Researcher: The target is an HMA domain-containing protein from the Terrabacteria group.

Target sequence: MTSPSTSGSCCSSDGSCGSATAADGQGVGVTTVYKVSGMTCGHCEGAVSKEISALDGVTAVKAVAASGEVTVTSGAPLEEEAVRAAVDEAGYELVGTA

Starting antibody Fv, with heavy (HC) and light (LC) chains each numbered sequentially: VH: QVQLKESGPGLVAPSQSLSITCTVSGFSLSLHRANWVRQPPGKGLEWLGMIYRNGSTEYNSALKSRLSISKDNSKSQVFLKMNSLHTDDTARYYCARRTGLGFQYWGQGTTLTVSS VL: DIQMTQSPASLSASVGETVTITCRASGNIDDDLAWYQQKQGKSPQLLVYYGDRLFDGVPSRFSGSGSGTQYSLKINSLQPEDFGSYYCQHNDDYPLTFGGGTKLEIK

A model of the two together, with the target as the first chain:
């Protein structure tokens, strides 16, 4: 079953298309900003978001290709190895945290 | 360094079963997916199936009734089993790792000949 | 299931020429199309992803284009090392399928 979810155009890091969700802190948890290299537009954002969302405890993911930043909200801090593997599965490279 | 290496029986008679092992290194099967692809001599590539991190699988629709993919995370091994072999199953069998970009990592493949 | 129709099946060309290989998907694959090169006796190697993105290390004489159901791989100024087989593949949802391949031979 094919259900691709494209969010359209890539967003600028200083643009207004970043739909800040009121639920970024929904639930008790931590928010971590990761730096990911290789993302160039919306396909990249979707792929990274999908893989990280599949990790246990993740409640929100926002990937921004323009800045290379991926904001992740989770119930507890995520193991870096698990986040790295998810980013690797999407086809990109985890560089560190912002 | 990501590596995948296939090993199998080489020659098998028709109607019997095939078992091929892929040994991986440079990544963990508890964190990554694995795939099987085959290529008959002089012909194109055919995706056979895959196994997810959690052990669930997806299969080529035409071959599903004869295929089984499993793994042992602690041994870094993925297994392909195929029942009721035909001479048409003669091919080079690859294991491969797919990412969102495509199949980035391939083993060198192992040849299976199905012949009486 | 999505079927990939690739053409031509074989192609002869001289070093320095420009060639184009095409691939049609039987349904929408959300631009998630990959191209591979396979040299004789070797495993396939990824060239292009998302229809038009060059994989790291691939020479810029290769380019992908297309969207929807129609895709092309173009090789400008063919080099001796470019001869071999080429495959398209939709990389969207399972089951995955490859095109039938294009054998590119020296003329």
């Amino acid at each position: 079953m094919t259900s691709p979810s494209t969010s359209g155009s890539c967003c600028s890091s200083d643009g207004s298309c970043g739909s800040a969700t009121a639920a970024d802190g929904q639930g008790v948890g931590v928010t971590t900003v990761y730096k990911v290299s290789g993302m160039t537009c919306g396909h990249c954002e979707g792929a990274v978001s999908k893989e990280i969302s599949a990790l246990d405890g993740v409640t929100a993911v926002k990937a921004v290709a323009a800045s290379g930043e991926v904001t992740v909200t989770s119930g507890a801090p995520l193991e870096e190895e698990a986040v790295r593997a998810a980013v690797d599965e999407a086809g990109y490279e985890l560089v560190g945290t912002a | 360094q990501v590596q995948l290496k296939e090993s199998g029986p080489g020659l098998v008679a028709p109607s019997q079963s095939l078992s091929i092992t892929c040994t991986v290194s440079g990544f963990s099967l508890s964190l990554h997916r694995a795939n099987w692809v085959r290529q008959p001599p002089g012909k194109g590539l055919e995706w056979l199936g895959m196994i997810y991190r959690n052990g669930s699988t997806e299969y080529n629709s035409a071959l599903k009734s004869r295929l089984s993919i499993s793994k042992d995370n602690s041994k870094s091994q993925v297994f392909l089993k195929m029942n009721s072999l035909h001479t048409d199953d003669t091919a080079r069998y690859y294991c491969a790792r797919r990412t969102g970009l495509g199949f980035q990592y391939w083993g060198q493949g192992t040849t299976l000949t199905v012949s009486s | 299931d999505i079927q990939m129709t690739q053409s031509p099946a074989s192609l002869s060309a001289s070093v320095g020429e420009t060639v184009t290989i095409t691939c049609r998907a039987s349904g929408n694959i959300d631009d998630d199309l990959a191209w591979y090169q396979q040299k004789q006796g070797k495993s396939p190697q990824l060239l292009v992803y998302y229809g038009d993105r060059l994989f790291d290390g691939v020479p810029s004489r290769f380019s992908g284009s297309g969207s929807g159901t129609q895709y092309s791989l173009k090789i400008n100024s063919l080099q001796p090392e470019d001869f071999g087989s080429y495959y398209c593949q939709h990389n969207d949802d399972y089951p995955l399928t490859f095109g039938g391949g294009t054998k590119l031979e020296i003329k």

Modeller: All structures and outcomes here are computed predictions, not measurements.

Researcher: What does HC R98V/L101K do?

Modeller: The pair is predicted to be beneficial and gives the new parent sequence. In CDR-H3, HC Leu101 rests against target Gly91. Lysine keeps that contact, hydrogen bonds to the Gly91 backbone and reaches target Tyr92, while HC Thr99 also settles against Gly91. HC position 98 only grazes target Glu89 with either residue. A long side chain ending in a hydrogen bond donor seems to suit this target loop, though neither substitution is tested alone.

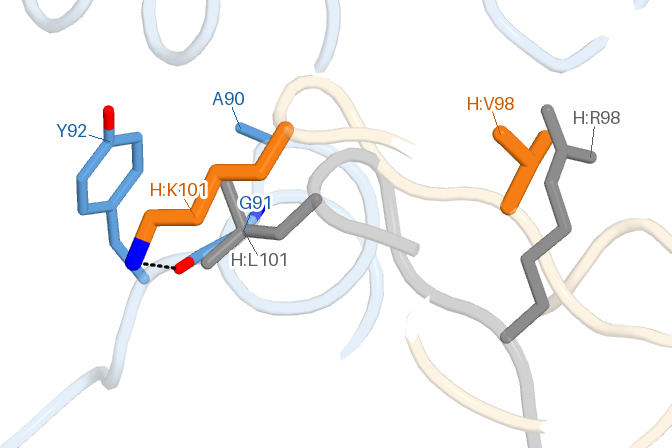
HC R98V/L101K near target Gly91 and Tyr92, with old side chains in gray, new ones in orange and target residues in blue. These views use one predicted model apiece and draw its polar contacts as dashes; the text goes by what most predictions agree on, which may be fewer bonds.

Researcher: And HC R33Y, in CDR-H1?

Modeller: It ranks lower, so the parent sequence stays. HC Arg33 forms salt bridges with target Glu51 and Glu89, plus a backbone hydrogen bond to Glu89. Tyrosine touches both and hydrogen bonds to Glu51, but cannot complement their charge, which probably explains the drop. Elsewhere, LC Tyr50 gains a hydrogen bond to target Tyr92, and HC Thr99 leaves target Gly91.

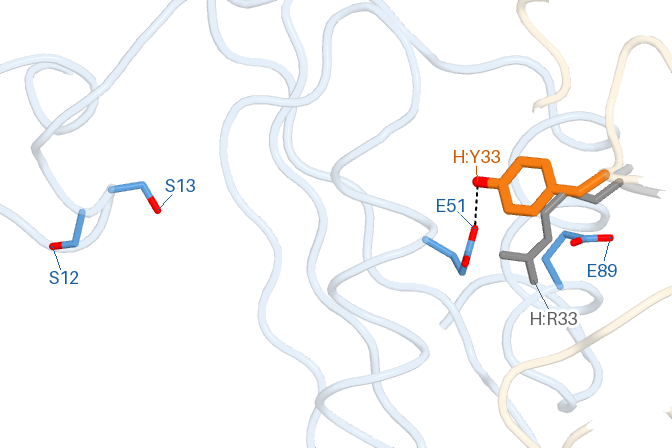
HC R33Y with target Glu51 and Glu89.

Researcher: How does HC L31N/V98T fare?

Modeller: It is computed to be unfavorable and is dropped. HC position 31 in CDR-H1 still lies against target Ala85, HC position 98 still brushes target Glu89, and HC Arg97 gains a salt bridge to target Asp88. These contacts do not explain the decline.

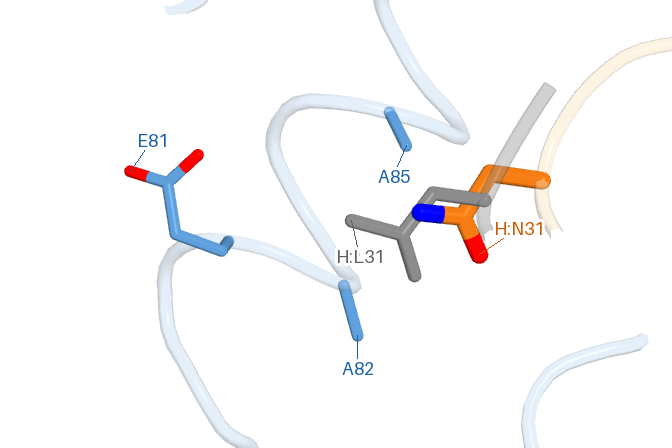
HC L31N beside target Glu81, Ala82 and Ala85.

Researcher: What about HC R33Y/R53L with LC Y50W?

Modeller: That is predicted to be severely damaging, and the parent sequence stands. Beforehand, HC Arg33 bridges two target glutamates, HC Arg53 in CDR-H2 skims target Ala54 and Leu55, and LC Tyr50 in CDR-L2 leans on target His43. The variant cannot be placed reliably, so its contacts are unknown. Losing two positive charges near an acidic surface may contribute.

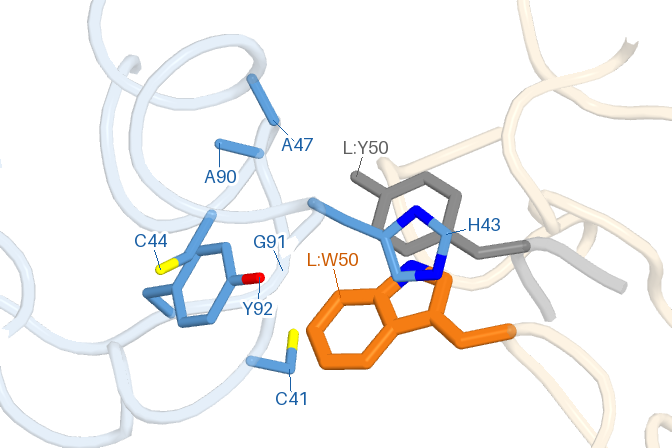
LC Y50W with target Cys41, His43 and Tyr92.

Researcher: What happens with LC D92Y, in CDR-L3?

Modeller: It ranks lower and is not kept. LC Asp92 is just within reach of target Lys50, whereas tyrosine finds no lasting partner. A weak charge attraction may be lost, but the evidence is thin.

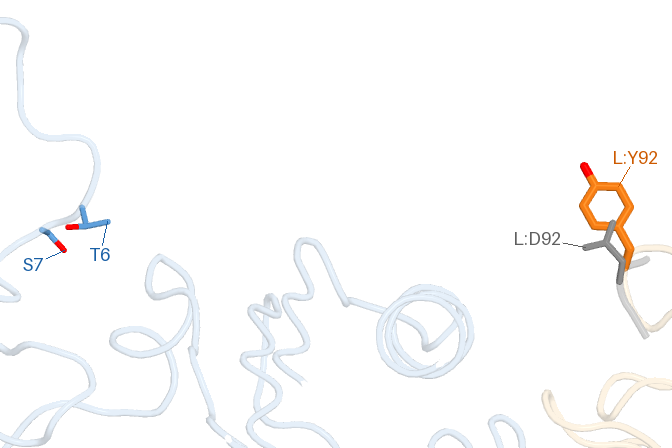
LC D92Y with target Thr6 and Ser7.

Researcher: And HC L31P/R97Q together with LC D92E?

Modeller: This trial is predicted to be strongly deleterious, leaving the parent sequence unchanged. The old residues link HC Leu31 to target Ala85, HC Arg97 to target Glu89 and, faintly, LC Asp92 to target Lys50. No dependable arrangement emerges for the variant. Glutamine cannot keep the arginine's salt bridge, and proline may distort CDR-H1, but their effects cannot be separated.

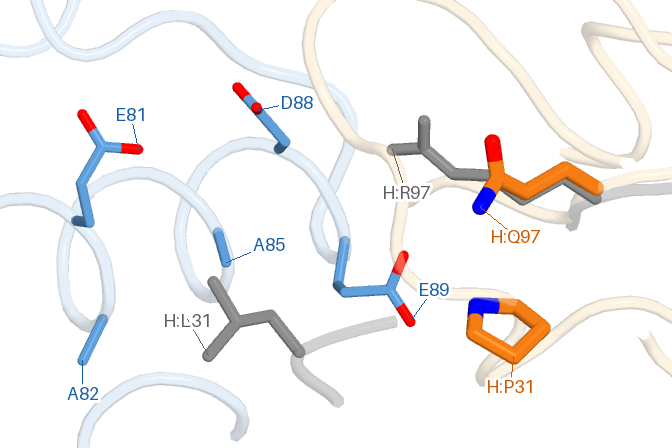
HC L31P/R97Q laid onto the earlier design's pose, near target Ala85, Asp88 and Glu89.

Researcher: What is the effect of LC Y50T?

Modeller: It is computed to be unfavorable, so tyrosine stays. Threonine still meets target His43, but the binder shifts and HC Thr99 loses contact with target Gly91. The broad aromatic ring may hold an orientation that a short side chain cannot.

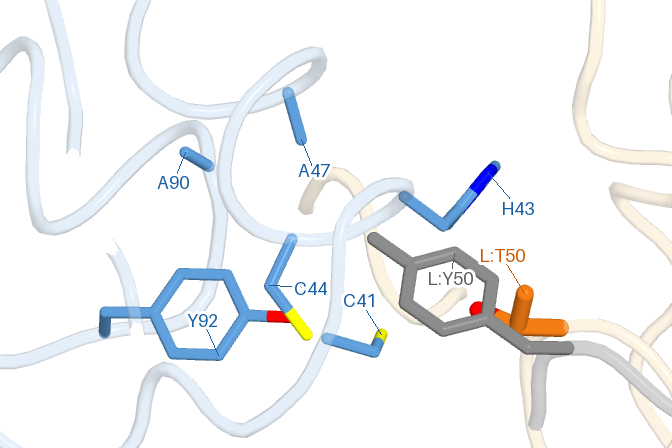
LC Y50T near target Cys41, His43 and Tyr92.

Researcher: How about HC H32Y, in CDR-H1?

Modeller: It is predicted to be advantageous and joins the parent sequence. Histidine sits against Ala85 and Glu89 on a target helix and hydrogen bonds to Glu89. Tyrosine touches both, adds target Asp88 and makes its hydrogen bond there instead. Its greater length appears to cover more of the helix, while Glu89 still has HC Arg33 as a partner.

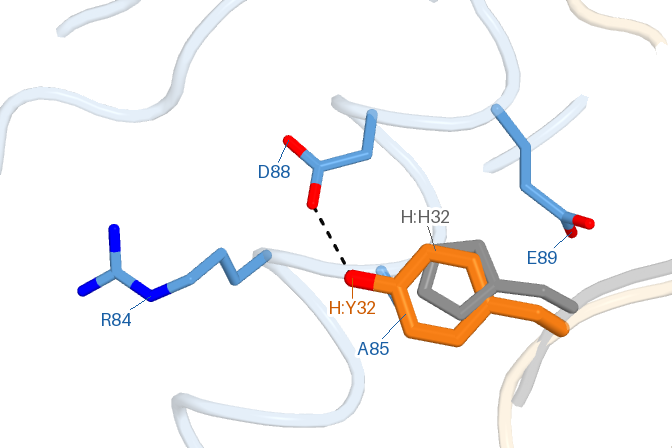
HC H32Y with target Ala85, Asp88 and Glu89.

Researcher: What does LC Y50G do?

Modeller: It ranks lower and is discarded. LC Tyr50 now contacts target Cys41 and His43 and hydrogen bonds to target Tyr92. Glycine, having no side chain, scarcely reaches His43, and the binder moves. As with threonine, the ring's loss seems to remove a support.

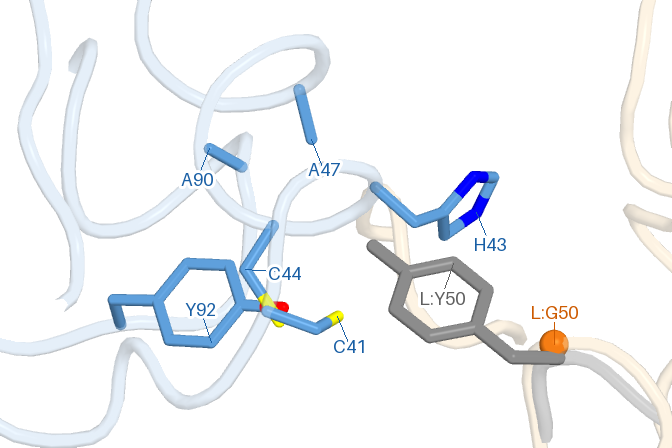
LC Y50G with target Cys41, His43 and Tyr92.

Researcher: And HC R33Y on the current parent sequence?

Modeller: Here it is predicted to be highly deleterious, so arginine remains. Tyrosine again trades both salt bridges for packing and a hydrogen bond to target Glu51. The binder also repositions: HC Leu31 leaves target Ala85, and HC Lys101 loses its hydrogen bond to target Gly91 and its contact with target Tyr92. HC Arg53 picks up a salt bridge to Glu51, apparently without compensating. Both single trials point to HC Arg33 as an anchor.

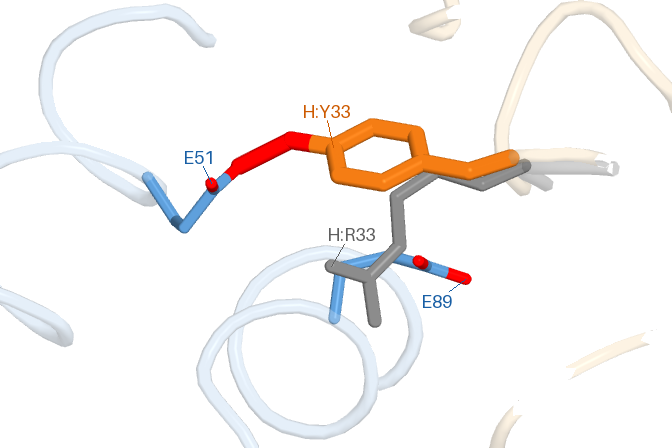
HC R33Y with target Glu51 and Glu89, the old binder laid onto the new pose.

Researcher: How does HC L31E with LC R53H compare?

Modeller: The pair is computed to be unfavorable and is not carried forward. HC Leu31 spans target Glu81, Ala82 and Ala85, but glutamate keeps only Ala85 and brings negative charge to an acidic helix. In CDR-L2, LC Arg53 hydrogen bonds to target Thr40, while histidine rests on target Cys41 instead. Either change could be responsible.

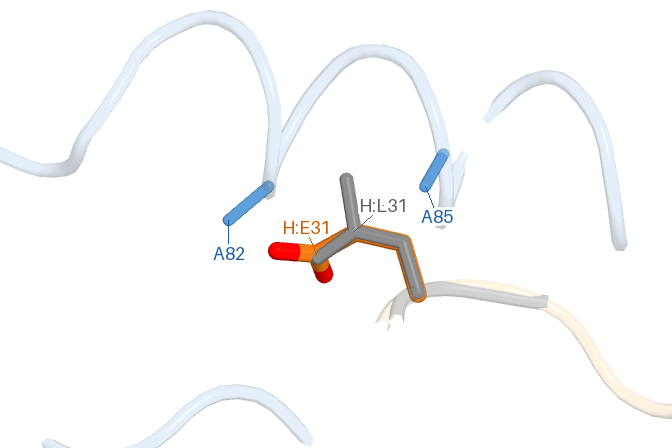
HC L31E near target Ala82 and Ala85, the old binder laid onto the new pose.

Researcher: What about HC R53K with LC D32E/R53H?

Modeller: This ranks higher and becomes the parent sequence. HC Arg53 hydrogen bonds to the backbone of target Ala54 and lies against target Leu55, whereas lysine only grazes Leu55. In CDR-L1, LC Asp32 has no consistent contact, but glutamate, one carbon longer, reaches target His43. LC R53H again exchanges target Thr40 for Cys41. The added His43 contact may outweigh the lost hydrogen bonds, but no substitution earns individual credit, and LC R53H also occurs in the preceding, unfavorable pair.

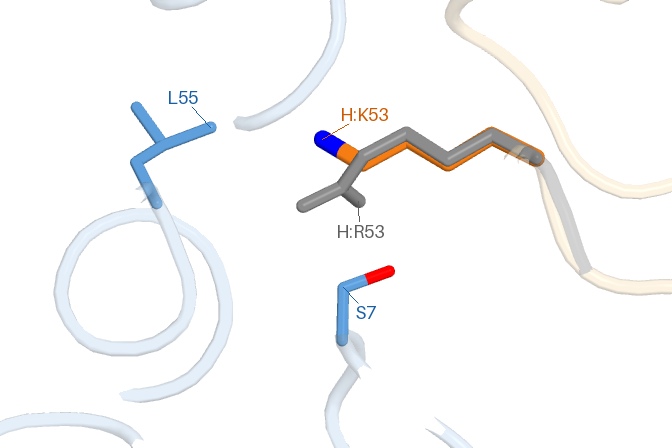
HC R53K with target Ser7 and Leu55, the old binder laid onto the new pose.

Researcher: And HC Y32E/Y52F with LC Y94W?

Modeller: It ranks far lower and is set aside. The model settles on no trustworthy placement, so new contacts cannot be read. In the parent sequence, HC Tyr52 in CDR-H2 and LC Tyr94 in CDR-L3 lack stable contacts, while HC Tyr32 engages target Ala85, Asp88 and Glu89. Repulsion between glutamate and those two acids is a plausible cause, though not an isolated one.

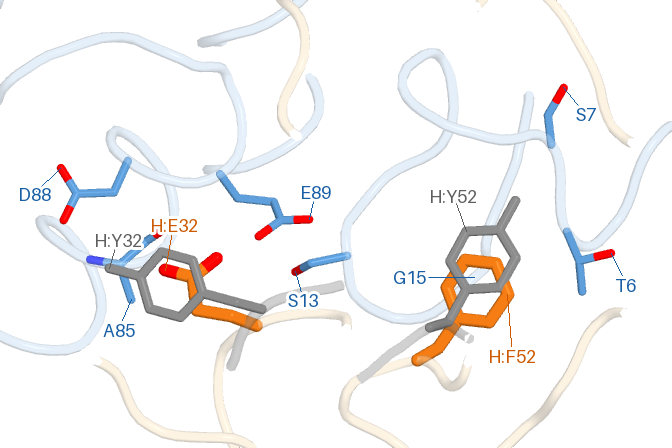
HC Y32E/Y52F with target Ser13, Gly15, Ala85, Asp88 and Glu89.

Researcher: What comes of HC Y32H with LC D93F?

Modeller: The combination is predicted to be very damaging, and neither substitution is kept. HC His32 gives up target Asp88 and hydrogen bonds to target Glu89 again. In CDR-L3, phenylalanine touches target Ser7, where aspartate has no regular partner. HC Arg33, Tyr52 and Lys53 gain contacts around target Ser13 and Gly15. Meanwhile, HC Arg33 and Thr99 lose packing against Glu89, and LC Asp30 loses its backbone hydrogen bond to target His43. Contacts near the target's N-terminus seem a poor exchange for the main site.

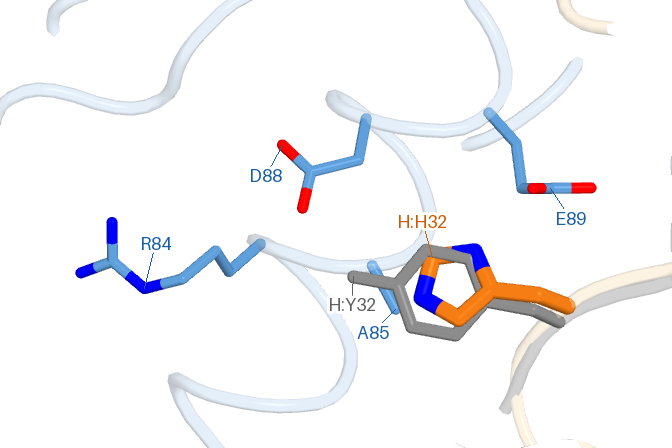
HC Y32H beside target Ala85, Asp88 and Glu89.

Researcher: How does HC S56N/T99Y/K101R fare?

Modeller: It is computed to be strongly unfavorable, so the parent sequence holds. HC position 56 in CDR-H2 makes no persistent contact either way. HC Thr99 touches target Glu89 and Gly91, while tyrosine keeps only Gly91 and hydrogen bonds to its backbone. HC Arg101 abandons lysine's contacts with target Gly91 and Tyr92 for a salt bridge to target Glu51 and a backbone hydrogen bond with Glu89, coming close to positively charged target Lys50. The binder shifts, HC Leu31 leaves target Ala85, and LC Tyr50 loses its hydrogen bond to Tyr92. Added bulk and charge repulsion may both contribute.

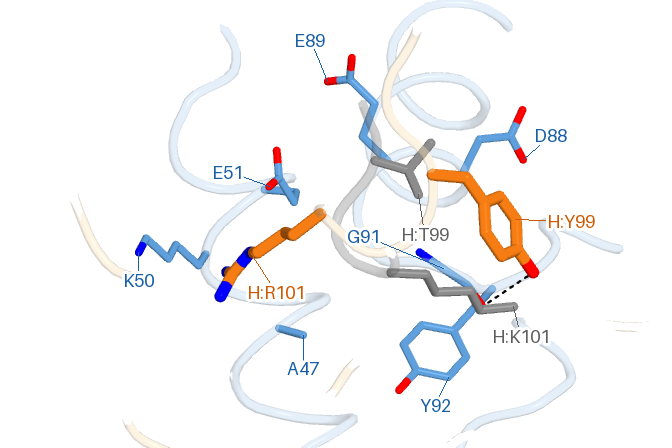
HC T99Y/K101R with target Lys50, Glu51, Glu89 and Gly91, the old binder laid onto the new pose.

Researcher: Which design is best overall?

Modeller: The one carrying HC H32Y/R53K/R98V/L101K and LC D32E/R53H. It ranks far higher than the start, and its interface is predicted with confidence.

Final sequence: VH: QVQLKESGPGLVAPSQSLSITCTVSGFSLSLYRANWVRQPPGKGLEWLGMIYKNGSTEYNSALKSRLSISKDNSKSQVFLKMNSLHTDDTARYYCARVTGKGFQYWGQGTTLTVSS VL: DIQMTQSPASLSASVGETVTITCRASGNIDDELAWYQQKQGKSPQLLVYYGDHLFDGVPSRFSGSGSGTQYSLKINSLQPEDFGSYYCQHNDDYPLTFGGGTKLEIK

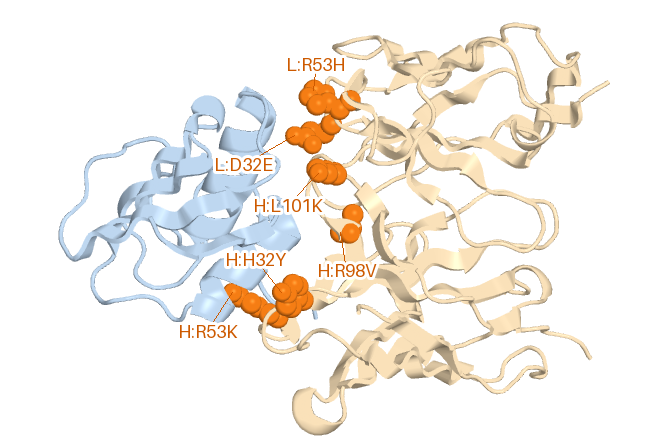
The final complex, with the target in pale blue, the binder in pale orange and side chains that differ from the start as orange spheres.

Researcher: What does this target want from a binder?

Modeller: At the acidic helices, the predictions favor positive charge and hydrogen bond donors: HC Arg33 bridging target Glu51 and Glu89, and HC Tyr32 reaching target Asp88. They also favor aromatic LC Tyr50 against target His43 and Tyr92. Single substitutions support all three.

Evidence from combined substitutions is less direct. It favors nonpolar HC Leu31 along target Ala85, compact HC Thr99 and long, flexible HC Lys101 at the target Gly91 loop, and retaining HC Arg97. The best design also sets LC Glu32 against target His43 and LC His53 against target Cys41, with backbone hydrogen bonds linking HC Gly100 to target Glu89 and LC Asp30 to His43.

The predictions disfavor replacing HC Arg33 with uncharged tyrosine or shrinking LC Tyr50. More tentatively, they argue against acids at HC positions 31 and 32, extra bulk at HC positions 99 and 101 together, and new contacts gained at the expense of those around target Glu89, Gly91 and His43.